User: How does this starting nanobody sit on its target, a PIN domain-containing protein from Methanospirillum?

Target: MYYIDANVFIYAAIDNSDKGRWSRDVLQRVENNNIKAITSYLTWDEFTYALLKRINRAVAEEYSSFLFELHDLSFIPVDEKIIKSAGYFFSHYKLKPRDAIHIATAMSFDVKYMISEDSDFESIPLIKRMWMNDTWF

Nanobody: QVKLQESGGGLVQPGESLTLSCAVSVRNILFANVGWYRQAPGKQREMVASIDRIRNTDYLDSVKGRFTVSRDNTKNTVKLQMNSLKPEDTAIYYCNALFEGYYNSEDYWGQGTQVTVSS

Predicted starting complex, target first:
Amino acid sequence: MYYIDANVFIYAAIDNSDKGRWSRDVLQRVENNNIKAITSYLTWDEFTYALLKRINRAVAEEYSSFLFELHDLSFIPVDEKIIKSAGYFFSHYKLKPRDAIHIATAMSFDVKYMISEDSDFESIPLIKRMWMNDTWF
Amino acid sequence: QVKLQESGGGLVQPGESLTLSCAVSVRNILFANVGWYRQAPGKQREMVASIDRIRNTDYLDSVKGRFTVSRDNTKNTVKLQMNSLKPEDTAIYYCNALFEGYYNSEDYWGQGTQVTVSS
């Protein structure tokens, strides 16, 4: 099982370089059931804000309504247990608050692999960050 | 596996309008670049209109202002509104969906729909 960080969805939607192409490959493998994946409902916020700021409101509205229609991708609620766990990662690993929520969510599901451009996740025990050039699929 | 099915073609008089529709099955087009190509007898297939993942459009010069491409990601469809049709627009019109990937890009085509504008 994989955890997918928000930057993957952002690149898949807007990026015309190899980062975008790679991110679309990841999401295709989730949709066709080659890999099982989760993310946080926080991903909706990050994704929608990125599209609003970098493109426009109309595109952000469209994508935000379809994000939950991606097949075989589970969105995990940010509940009190997740937030308390995020507080630990925020303090112990000096993560940004949103990154701490992503890690706490992944850890609550015993996820071993995190798909993200953000190298800050490389220091987290029990999690391997996967990005381009990794031959995991 | 991925299927594209065009509809809406036919025989019309100059100056009339047609709406072509393309239904895409199996695969969500949200992250695809989609569009329309055409091929007249004895000519090469040419791009008519495209619309990308963030709704940037591109048009063949001879159809600008007359044709409008659109996408409906809810219905998984692509449309081409063709106004002020001319005999020169007579061709088979093909729907295209391009899924650009890092390891593979996948390019899917419909079987085409005939548009005939009488001279």

Model: It lies mostly against helices. In CDR1, R27 hydrogen-bonds to target Q28, while L30 and F31 nestle around target Y63. In CDR2, R53 hydrogen-bonds to the target backbone and R55 pairs with target E62. In CDR3, Y102 and Y103 rest against target W22.

Numbering is sequential along each chain. All structures and outcomes come from computational prediction, with nothing measured in a lab. Each mutant is compared with the baseline, the best design so far.

User: What does R27T/E100I do?

Model: It is predicted to diminish binding. The binder loses R27's hydrogen bond to target Q28 and, in CDR3, E100's backbone bond to target R24. The pose changes and both replacements only graze the target, so neither can be singled out.

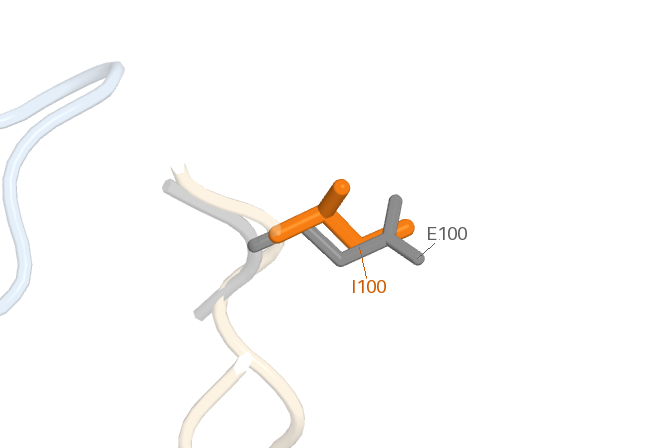
E100I, with the old binder overlaid on the new pose, shows the old side chain gray and the new orange, with no target residue (blue in close-ups) near enough to draw. The close-ups each come from a single predicted structure, whose polar contacts are dashed; a bond that most other predictions lack is treated as absent in the text.

User: And Y102D?

Model: It is predicted to diminish binding sharply. The backbone hydrogen bonds survive, but contacts with target D18, W22 and M132 vanish. The new carboxylate sits near target D25, suggesting charge repulsion.

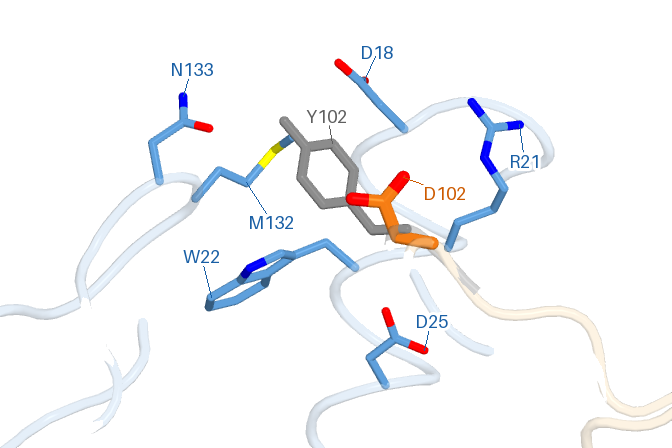
Y102D is shown with target D18, R21, W22, D25 and M132.

User: What about R53K/Y102W?

Model: This pair is predicted to diminish binding greatly. Lysine keeps the hydrogen bond to target N16 but loses arginine's bonds to the backbone of target A12, A13 and D15. Tryptophan retains most of tyrosine's contacts, though either substitution could be responsible.

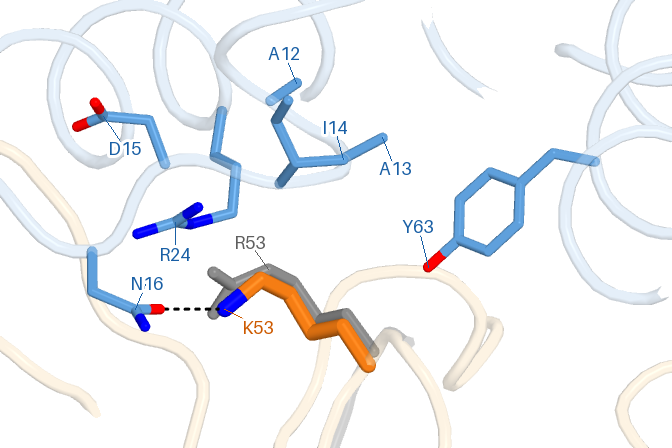
R53K is shown with target A12 through N16, R24 and Y63.

User: How does F31I fare?

Model: It is predicted to diminish binding. Isoleucine touches target R24 and Q28 but gives up target A12, A13, L27 and Y63. Its shorter, β-branched shape probably fits this largely hydrophobic patch poorly.

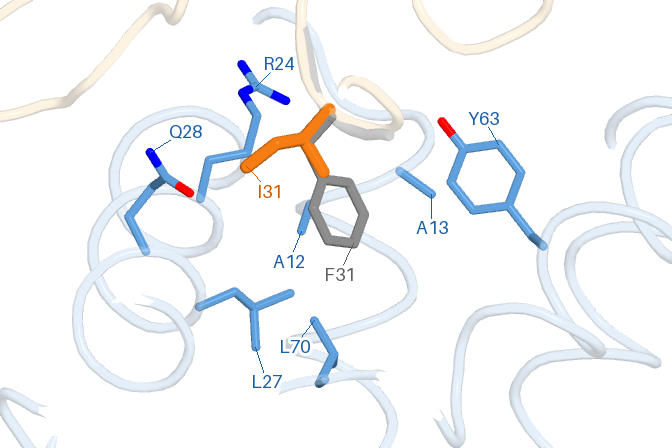
F31I appears among target A12, A13, R24, L27, Q28 and Y63.

User: And R55G/Y102S?

Model: Predicted binding diminishes. Glycine removes the salt bridge to target E62. Serine hydrogen-bonds to the backbone of target W22 but no longer reaches target D18 or M132. Their separate costs are unknown.

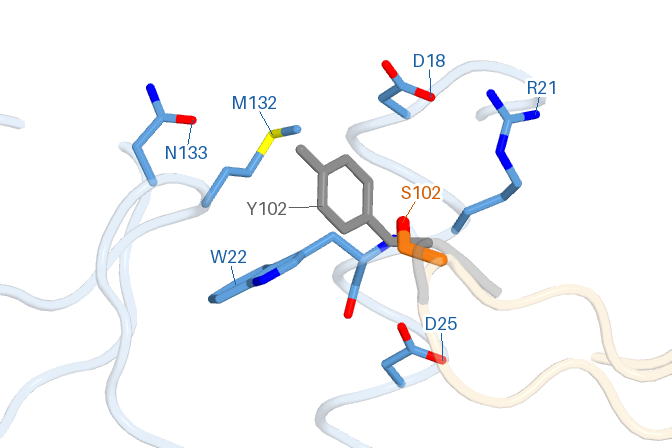
Y102S is shown with target D18, R21, W22, D25 and M132.

User: What happens with G101S in CDR3?

Model: Predicted binding holds about steady. Serine adds a hydrogen bond to target D25, which glycine only brushes. Losses elsewhere, including binder E100's backbone bond to target R24, may offset it.

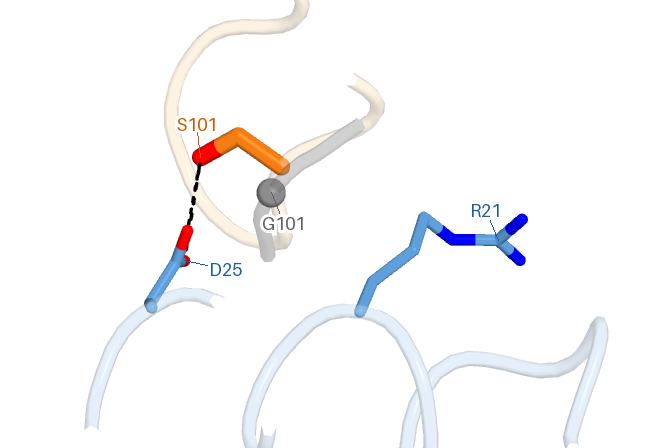
G101S appears beside target R21 and D25.

User: And Y102F/Y103I?

Model: Little change in binding is predicted. Phenylalanine reproduces Y102's contacts, suggesting that the hydroxyl is dispensable. I103 loses target W22 but still touches target F137 and keeps its backbone bond to target D25.

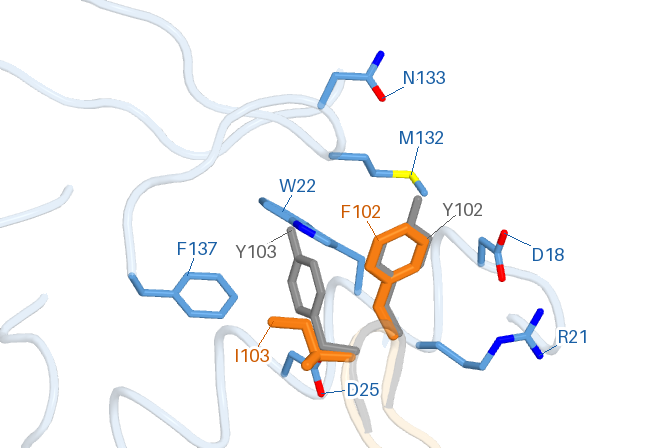
Y102F/Y103I is shown with target R21, W22, D25, M132 and F137.

User: What about L30Y/R53E?

Model: Binding is predicted to stay about level. Y30 adds contact with target E62. E53 loses arginine's hydrogen bonds, and binder R55 loses its salt bridge. Removing a positive charge beside target R24 may compensate, as may the larger ring at 30.

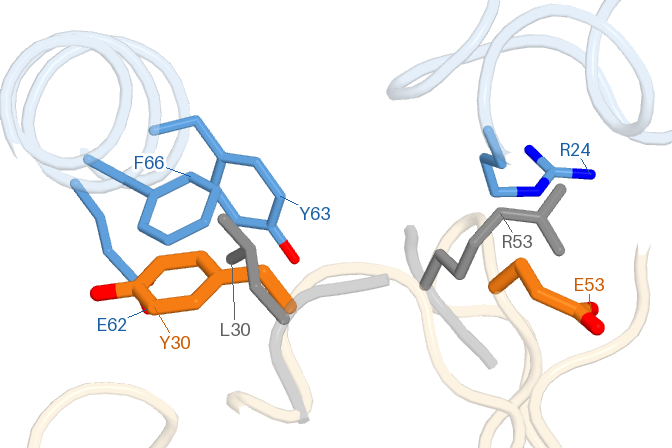
L30Y/R53E is shown with target R24, E62, Y63 and F66, the old binder overlaid on the new pose.

User: And N28L/F31L in CDR1?

Model: This is predicted to boost binding, and it replaces the starting design as the baseline. Where N28 hardly reaches target E31, leucine lies against target Q28, E31 and F66. L31 keeps most of phenylalanine's contacts, and binder R27 switches from target Q28 to a salt bridge with target E31. Added nonpolar contact plausibly helps, though neither substitution is tested alone.

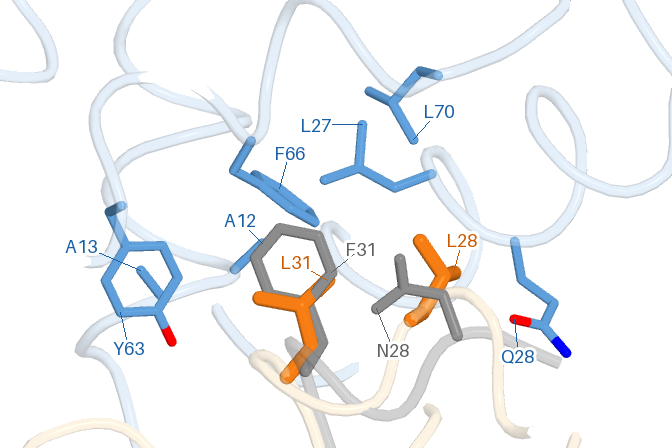
N28L/F31L appears among target A12, A13, L27, Q28, Y63 and F66.

User: What does L30G/Y102D do?

Model: It is predicted to diminish binding steeply. Glycine keeps the backbone bond to target Y63 but loses side-chain contact with target Y63 and F66. D102 gains a salt bridge to target R21, yet again puts negative charge near target D25.

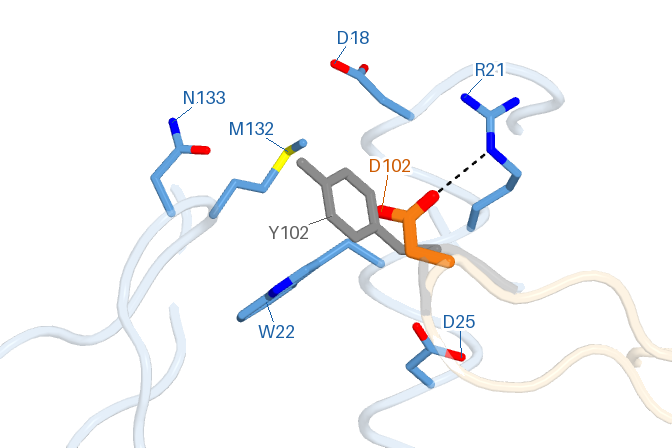
Y102D appears beside target R21, W22 and D25.

User: And I29F/A32L?

Model: The pair is predicted to boost binding and joins the baseline. Neither CDR1 position touches the target consistently, before or after, so the contacts do not explain the gain. An effect on loop shape is one possibility.

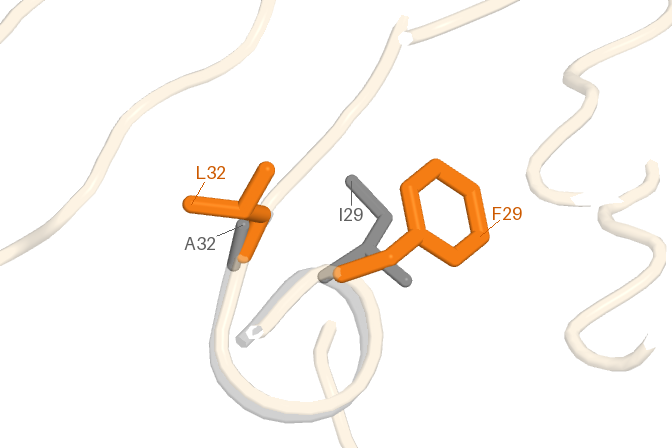
I29F/A32L is shown with no target residue near enough to draw.

User: How about R27K/N104D?

Model: Predicted binding is essentially unchanged. Lysine stays against target E31 but loses the salt bridge, along with a hydrogen bond to target H71. Position 104 in CDR3 only skims the target either way.

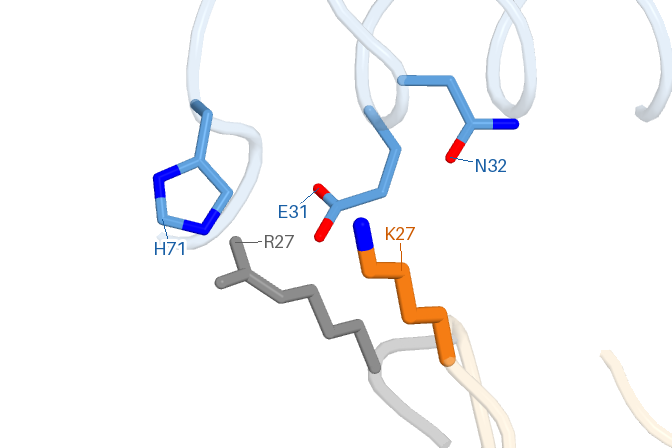
R27K is shown with target E31, N32 and H71.

User: And L30F/Y102W?

Model: Together they are predicted to diminish binding. Both larger residues keep the old contacts, but binder L28 and L31 lose touch with target F66. The added bulk may displace neighbours.

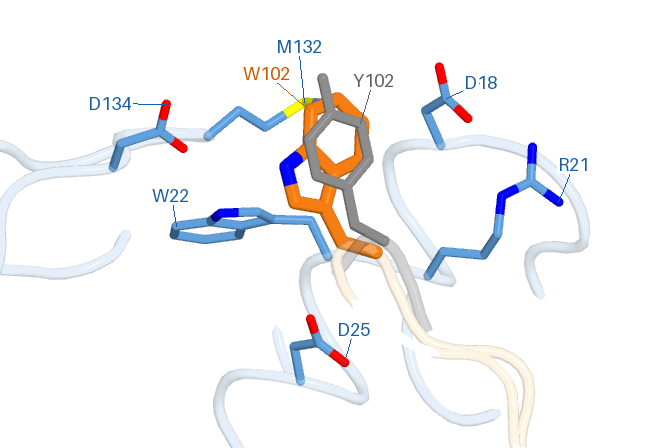
Y102W appears among target D18, R21, W22, D25 and M132.

User: What does G101M do?

Model: It is predicted to boost binding and is carried into the baseline. Methionine lies along target R24, D25 and Q28, apparently filling space that glycine leaves empty. Binder E100 also gains salt bridges to target R21 and R24, and binder E106 hydrogen-bonds to target Q28.

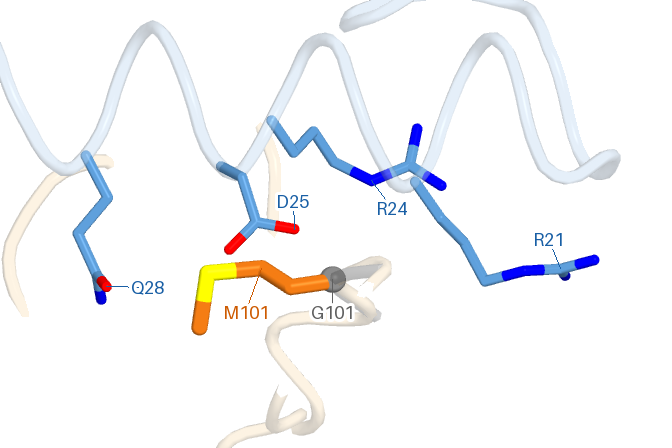
G101M is shown with target R21, R24, D25 and Q28.

User: And L28K/Y103H?

Model: This mutant is predicted to diminish binding. Lysine trades contact with target E31 and F66 for a hydrogen bond to target Q28. Histidine keeps bonds to target D25 and D134 but loses target W22 and N133. Reduced nonpolar contact at either site could explain it.

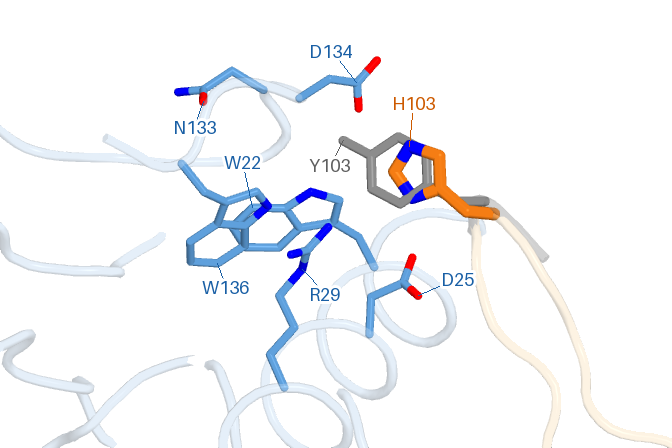
Y103H appears beside target W22, D25, N133 and D134.

User: What about R27Q/E100H?

Model: It is predicted to diminish binding severely. In the baseline, R27 forms a salt bridge with target E31, and E100 with target R21 and R24. Losing those charge pairs may matter, but the mutant cannot be placed reliably, so its contacts are unknown.

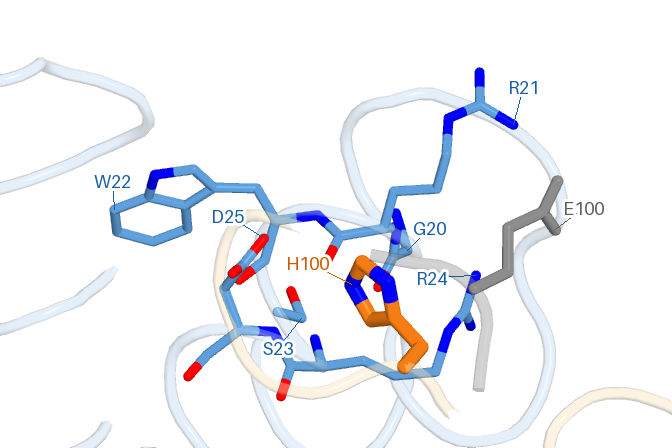
E100H is shown near target R21, R24 and D25, with the mutant overlaid on the baseline pose.

User: And L30I/Y102S?

Model: Predicted binding stays much the same. Isoleucine keeps target Y63 and F66 and adds target E62. Serine loses target D18 and M132 but preserves the backbone bonds and hydrogen-bonds to target W22's backbone. A ring at 102 therefore seems dispensable in this setting.

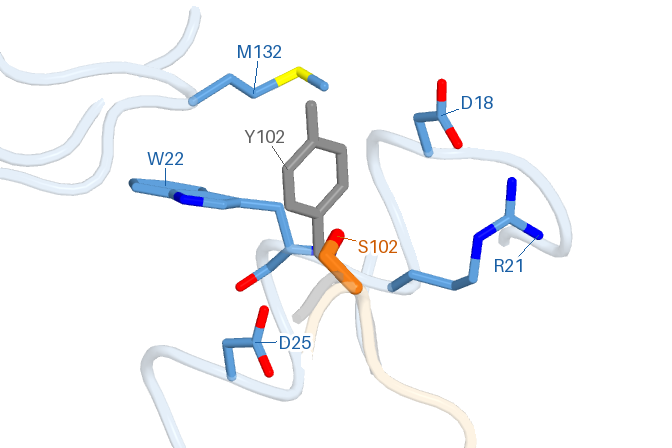
Y102S appears among target D18, R21, W22, D25 and M132.

User: Which design comes out best overall?

Model: The one carrying N28L/I29F/F31L/A32L/G101M, which is predicted to bind far better than the start, with a confidently modelled interface.

Sequence: QVKLQESGGGLVQPGESLTLSCAVSVRLFLLLNVGWYRQAPGKQREMVASIDRIRNTDYLDSVKGRFTVSRDNTKNTVKLQMNSLKPEDTAIYYCNALFEMYYNSEDYWGQGTQVTVSS

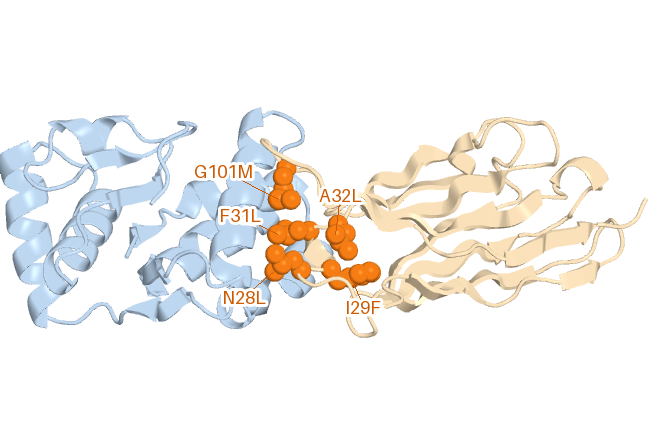
The whole final complex shows the target pale blue, the binder pale orange and the side chains that differ from the start as orange spheres.

User: What does this target want from a binder?

Model: The predictions favor medium-sized hydrophobic side chains at binder 28, 30 and 31, around target Y63 and F66, with the F29/L32 pair alongside. In CDR3 they favor methionine at 101 against target R24, D25 and Q28, the only gain traced to a single substitution. Binder 102 and 103 supply backbone hydrogen bonds, and tyrosine suits both, though some alternatives are tolerated.

Binder R27, R55 and E100 meet opposite charges, and R53 bonds to the target backbone, but none is shown to be individually essential. The predictions argue most directly against aspartate at 102 and isoleucine at 31. With less certainty, because the substitutions come in pairs, they also disfavor tryptophan at 102, L28K/Y103H, and removing the charges at 27 and 100 together.